Reshaping a nanobody against an L,D-transpeptidase domain

The surface this nanobody covers is a patch of beta strands and loops, where aromatic side chains sit among charged ones and stretches of exposed backbone. It belongs to an L,D-TPase catalytic domain-containing protein from Actinomycetota. Every structure and change in binding described here is computed, not measured.

Target sequence: MLALQQQLGATGYWCGEPDGGFGHLTQQAVWAVQKAHGLVRDGIAGPATQAAIETGYRPAPVAGGDHVEVHLGPQLLLVVRGGATTMVLNTSTGNEEPYEFRGEEYTAQTPTGDYVVGFMDSVGTAGDGWREGELGELYRPMFYDGNYAVHGSGSIPPWPASHGCARISTAAMDMFWSEGLLGMGGRVVVV

Starting nanobody: QVQLQESGGGLVQAGGSLRLSCAASGSISSDGILTWYRQAPGKQREWVATMNGEGTINYASSVEGRFTLSRDNAKNTVYLQMNSLKPEDTAVYYCNLGQFFRSYWGQGTQVTVSS

The two are predicted to dock like this:
Amino acid sequence: MLALQQQLGATGYWCGEPDGGFGHLTQQAVWAVQKAHGLVRDGIAGPATQAAIETGYRPAPVAGGDHVEVHLGPQLLLVVRGGATTMVLNTSTGNEEPYEFRGEEYTAQTPTGDYVVGFMDSVGTAGDGWREGELGELYRPMFYDGNYAVHGSGSIPPWPASHGCARISTAAMDMFWSEGLLGMGGRVVVV
Amino acid sequence: QVQLQESGGGLVQAGGSLRLSCAASGSISSDGILTWYRQAPGKQREWVATMNGEGTINYASSVEGRFTLSRDNAKNTVYLQMNSLKPEDTAVYYCNLGQFFRSYWGQGTQVTVSS
């Protein structure tokens, strides 16, 4: 298990600190590899998944320079530096289902586009990093298009499950804040 | 649904001032996030200033001390007062409103600062 976690990290599939235990962050990284290779998204590091990790393959970005990319088809979030993918995360975006809010109909879409972060909240409503939203809580969000954000969540399945935001693990979101991987004026490309 | 209309752009000499307005056709929520962006031809869109629902205002370092963001709730209007303008401030200025899981964009207003 420790060797798997070290190889995931070395190939750009972030899983936190290698600790030798299969936990939430390791599953997130396994899903990211499976998505990148078109494998069954079972979250299990079987032989096909281990062979995929050994290739070192990371999805190519669609834009040059430094930014974050959200790829809606595979449900992946890429960190791009110098036009190269340096990190790949499992993400969950809008599920495209209808929902009702305050008597109005919405579709849970994540609109494609080329955006810039204009608002961030590291503190949250009660000072614990969780911003209270009207359809749920957002962990330390970075908003790039009105109320659309990249944010931490306790639930990041390998398929679209949000109302439109891009979810990542709370630990990954903390890493984004601490390492400056995204911030005020930072570019977010959604494809 | 909310529609945004920017106004107040134009041609001004360096050192001059302009006041941009972003008028909303409907109510701006107390929790609404109001952001000004700008984009010069051939350049990436740039963040300028944000007012969040708590009334906290943040400015990009390139405009801090020169630009002032304010809000008139009775008129559903946000203002960007731009002083000490420089040629580098030349761009189309866009306002954005985020509220109730929607993002609203204005059509933009051109600001041109001549040397």

Residues are numbered sequentially along each chain, without an antibody numbering scheme. Each variant is built on and compared with the template, the best design up to that point, and substitutions always refer to the binder.

1. The binder with G98D is predicted to bind far less avidly than the template. This CDR3 glycine only grazes the target's G146 and N147, yet with aspartate the model cannot place the binder reliably. There may be little room for a side chain against that loop.

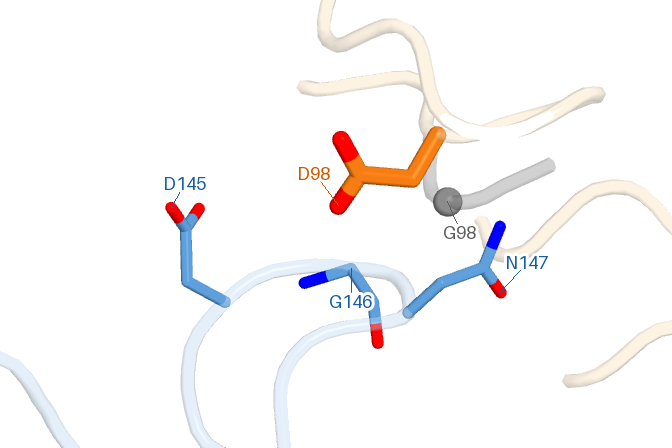
G98D beside target D145, G146 and N147, with the old side chain in gray, the new one in orange and target residues in blue. Here and below, any dashes link polar atoms that lie close in one sampled model; the text counts only contacts that most of the models share.

2. For R102L, the computed call is better. The CDR3 arginine rests against target Y106 and hydrogen-bonds to the backbone of target E105. Leucine gives up that bond but keeps Y106 and pairs its backbone with that of target N147. Next door, binder S103 gains bonds to the backbone of target D145 and G146, suggesting a better-seated loop. R102L joins the template.

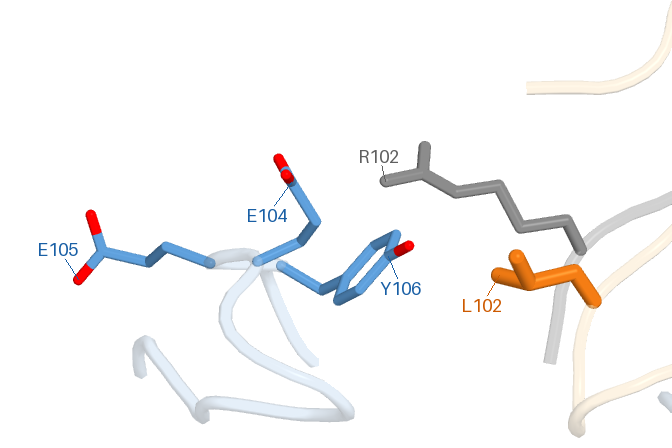
R102L with target E104, E105 and Y106.

3. The I33F/L102N form is modelled to grip the target far less tightly. In CDR1, phenylalanine keeps isoleucine's contacts with target F119 and F143 and also reaches G146. Asparagine at 102 hardly meets target Y106 and loses the backbone pairing with N147, while binder Y37 lets go of target V116. Either substitution could be responsible.

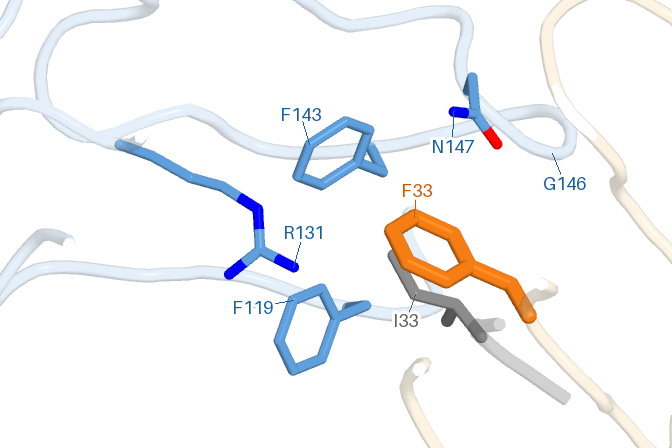
I33F with target F119, F143 and G146.

4. With F101L, the binder should hold on about as avidly as the template, which stays unchanged. The CDR3 phenylalanine lies among the target's Y99, F101, Y106 and L135, and leucine makes similar contacts, trading Y106 for E134. The aromatic ring appears dispensable.

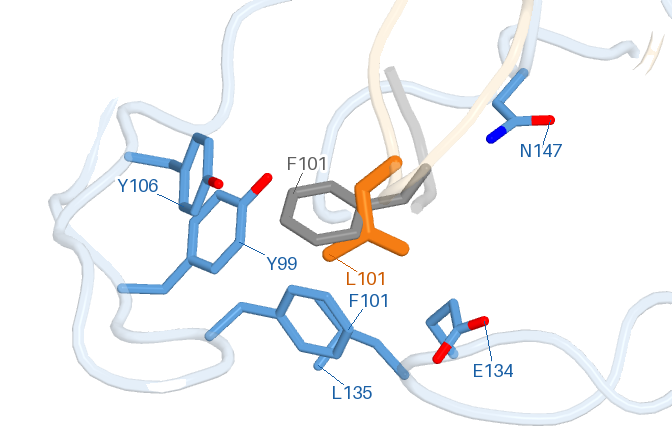
F101L among target Y99, F101, Y106, E134 and L135.

5. L102K draws a prediction of far worse binding. Lysine still leans on target Y106, but leucine's backbone pairing with target N147 disappears. That bond may be the important loss, since contact with the tyrosine alone does not preserve the result.

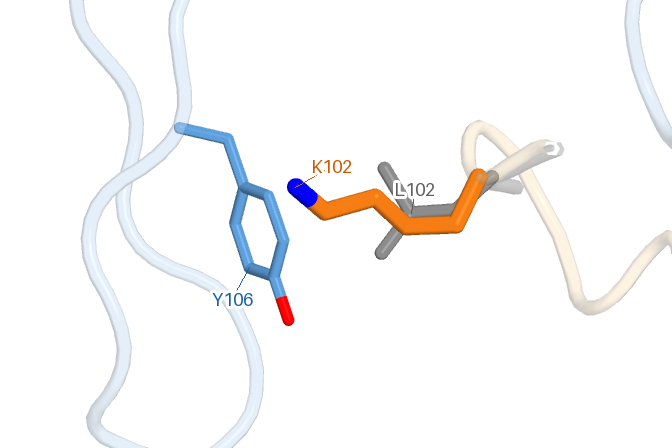
L102K against target Y106.

6. The N96L form is expected to grip much less tightly. Asparagine, at the base of CDR3, hydrogen-bonds to the backbone of target G146. Leucine touches target D145 and G146 but has no polar group to replace the bond, and binder S103 loses its own bond to G146. This spot seems to need a polar partner.

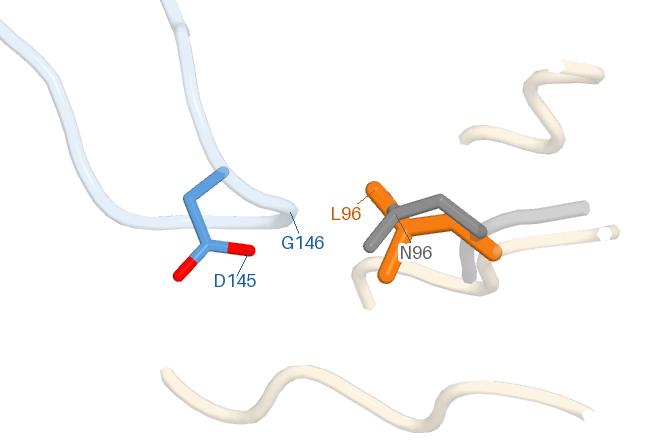
N96L beside target D145 and G146.

7. The binder with T50S should bind far less avidly. Both residues at this CDR2 position hydrogen-bond to the backbone of target G118, but only threonine also contacts target F119. Binder Q44's bond to target R187 goes too. Threonine's methyl group may help seat the binder, though the local change is small for so large an effect.

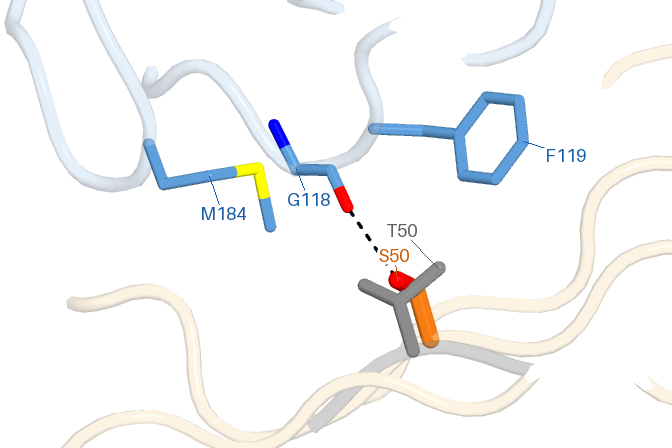
T50S near target G118, F119 and M184.

8. For I33F/S103T, the modelled verdict is far worse. Phenylalanine again adds contact with target G146. Threonine at 103 keeps serine's bond to the target's D145 side chain but loses the backbone bonds to D145 and G146 and the contact with Y148. The whole binder shifts, loosening its framework's hold on target V116. Both variants carrying I33F fare badly, but neither isolates it.

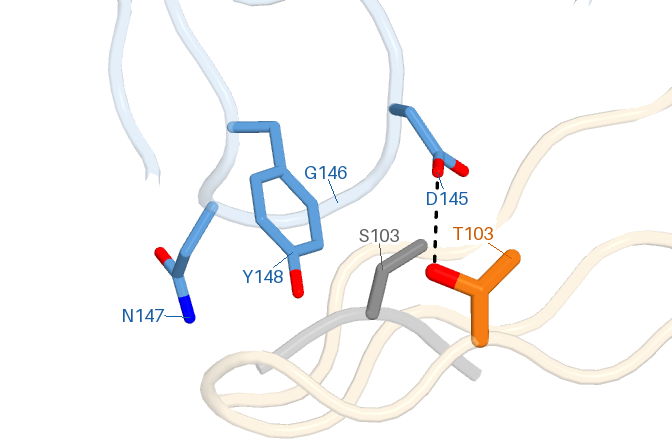
S103T with target D145, G146, N147 and Y148.

9. The N96T form is predicted to have a much weaker grip. Threonine makes no steady contact where asparagine bonds to target G146, and binder Q44 loses its bonds to target D114 and R187. Polarity alone is apparently insufficient, and asparagine's longer reach probably matters.

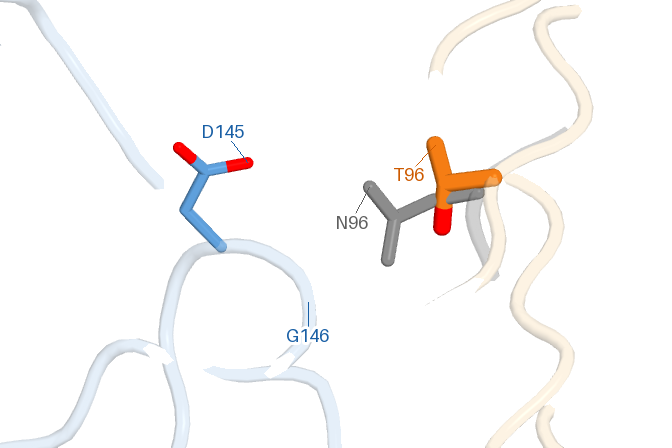
N96T beside target D145 and G146.

10. With T50D/G98S, the binder is expected to bind far less avidly. No dependable complex emerges, so the new contacts are unknown. Aspartate would put a charge where threonine meets target G118 and F119, and serine would add bulk beside target G146 and N147. Their effects cannot be separated.

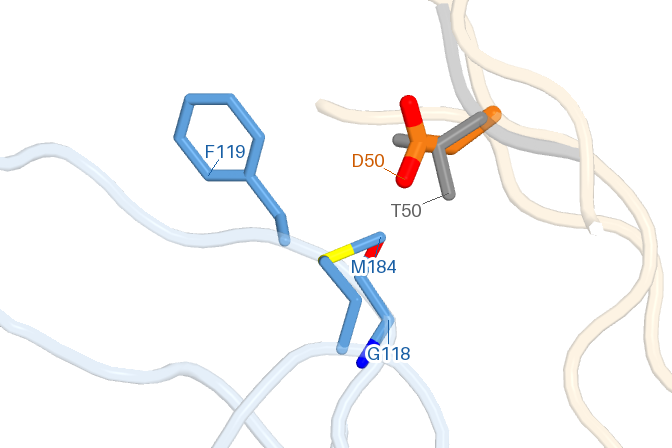
T50D near target G118 and F119, with the variant laid onto the template's pose.

11. For F100L, the computed call is no real difference, and the template stays. This CDR3 phenylalanine rests on the target's F101 and R102, whereas leucine contacts target E134. Binder Q44 loses its bonds to target D114 and R187 here too, so those bonds alone are unlikely to explain the earlier drops.

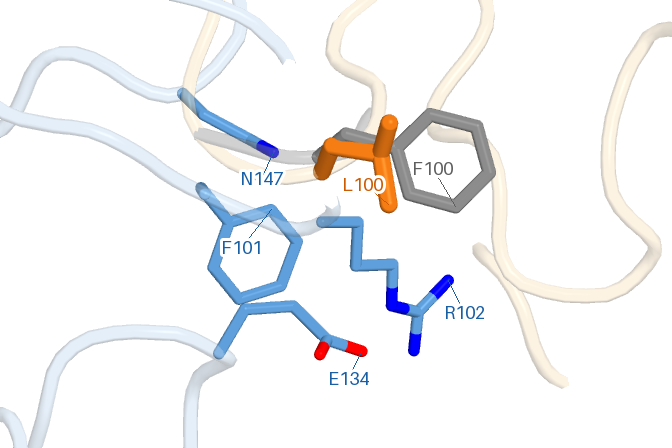
F100L with target F101, R102 and E134.

12. The G98K/L102Y form is modelled to hold the target far less tightly. Larger side chains replace both the glycine beside target G146 and the leucine against target Y106, and the binder's position becomes uncertain. Crowding is plausible, but cannot be pinned on either substitution.

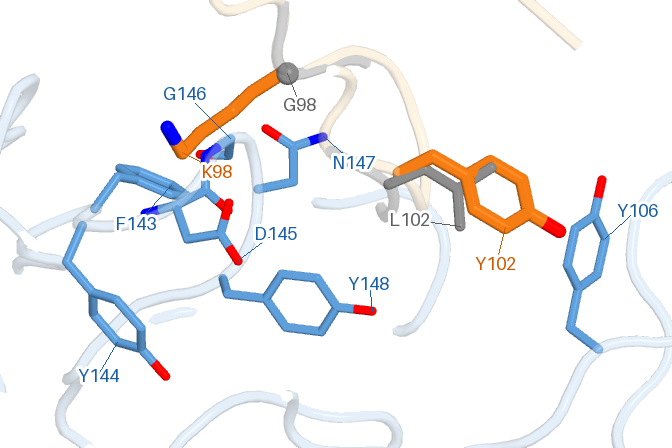
G98K/L102Y near target Y106, G146 and N147, with the variant laid onto the template's pose.

13. The binder with N96Y/L102V should bind much less avidly. Again there is no trustworthy arrangement to inspect. Tyrosine removes the amide that bonds to target G146, which fits the other results at 96, but valine's effect beside target Y106 remains unknown.

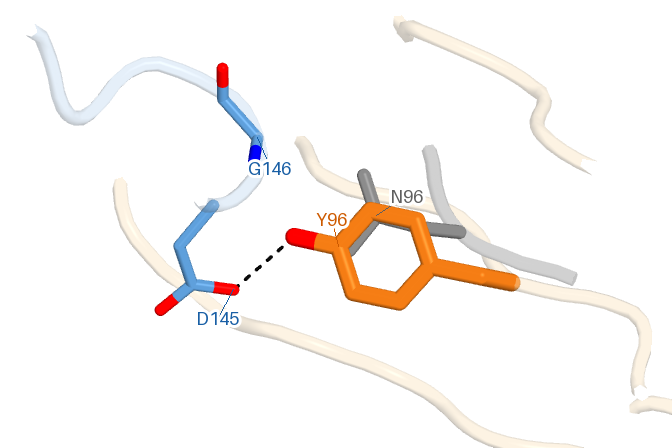
N96Y beside target D145 and G146.

14. F101G earns a prediction of better binding. Glycine gives up the side-chain contacts with the target's Y99, F101, Y106 and L135. In exchange, the backbones of binder G98, Q99 and G101 hydrogen-bond to target N147, and that of binder F100 bonds to target E134. Glycine's flexibility probably lets CDR3 wrap around N147 in a way that phenylalanine and leucine do not. F101G is carried forward.

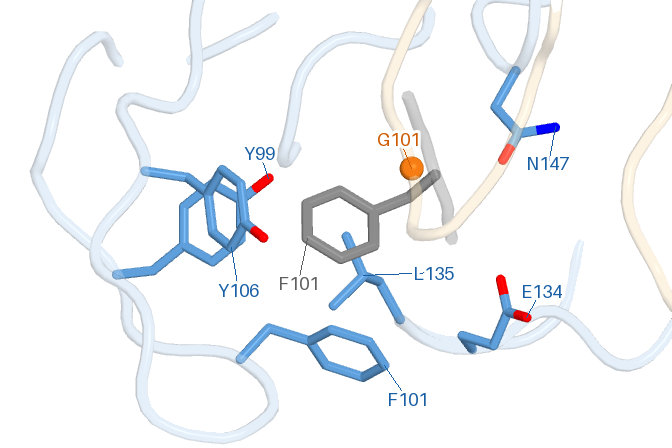
F101G with target Y99, F101, Y106, L135 and N147.

15. The N52V/L102T form is expected to grip more tightly. In CDR2, valine keeps asparagine's contact with target F119 and offers the ring a greasier surface. Threonine at 102 retains the contact with target Y106 and the pairing with N147, and adds a hydrogen bond to Y148. Either could account for the gain, and both enter the template.

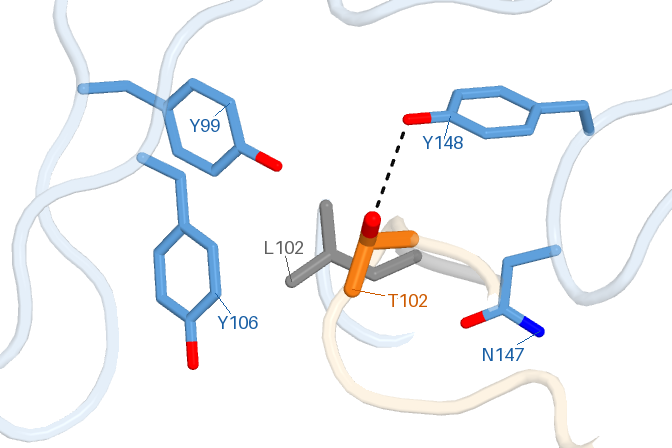
L102T with target Y106, N147 and Y148.

16. With T102R, the binder should bind about as avidly as the template, so threonine stays. Arginine loses the bond to target Y148, which therefore looks optional, but keeps Y106 and the backbone pairing with N147. The starting arginine lacked that pairing, as did lysine, suggesting that how the loop sits matters more here than charge.

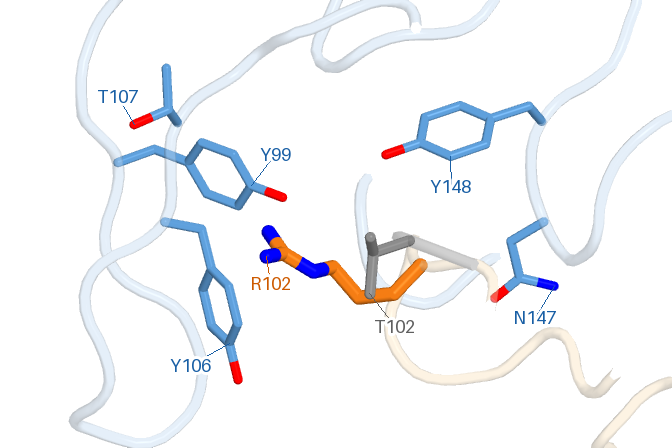
T102R with target Y106, N147 and Y148.

17. For I33V, the computed call is worse. Isoleucine spans target F119 and F143, while valine, one carbon smaller, reaches only F119. The lost hydrophobic contact is the likely cost.

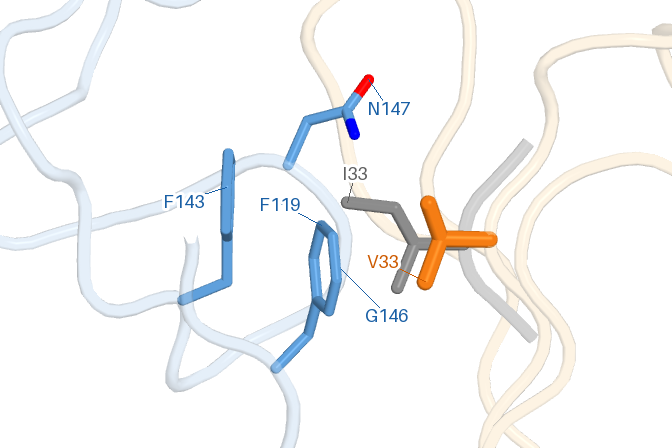
I33V with target F119 and F143.

18. The F100I form is predicted to grip about as tightly, and is not adopted. Isoleucine keeps the contacts with the target's F101 and E134, swaps target R102 for Y106, and preserves the backbone bonds to E134 and N147. As with leucine, another hydrophobic side chain seems to serve.

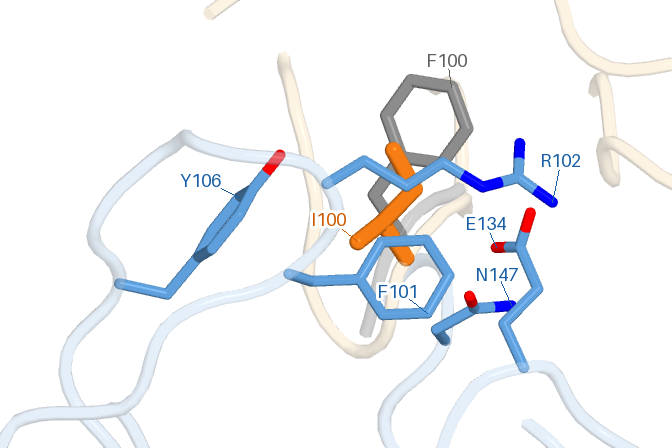
F100I with target F101, R102, Y106, E134 and N147.

The best design is the one from variant 15, which differs from the start by N52V/F101G/R102T. It is predicted to bind far better than the starting nanobody, and its interface is modelled with confidence.

Final nanobody: QVQLQESGGGLVQAGGSLRLSCAASGSISSDGILTWYRQAPGKQREWVATMVGEGTINYASSVEGRFTLSRDNAKNTVYLQMNSLKPEDTAVYYCNLGQFGTSYWGQGTQVTVSS

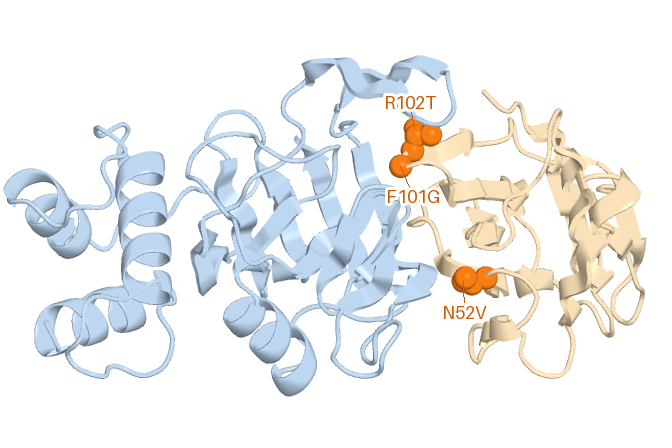
The final complex, with the target in pale blue, the binder in pale orange and the side chains that differ from the start as orange spheres.

Above all, the predictions favor a CDR3 that hydrogen-bonds closely to the target's D145 to Y148 segment. That means asparagine at binder position 96 for target G146, glycines at 98 and 101 around target N147, and serine at 103 for target D145. At 102, threonine, leucine and arginine each serve in designs where the backbone pairs with N147 and the side chain meets Y106. Position 100 accepts phenylalanine, leucine or isoleucine.

On the neighboring strands, the predictions favor isoleucine at binder 33 to span target F119 and F143, and threonine at 50 to bond to target G118. Valine at 52 fits against target F119, though its own contribution is untested. The framework completes the interface, with binder Y37 and R45 on target V116, W47 on G118 and M184, and W105 on D145.

The predictions argue against replacing binder N96, adding a side chain at 98, trimming I33 or T50, or placing lysine at 102. I33F and S103T also warrant caution, although neither is tested alone.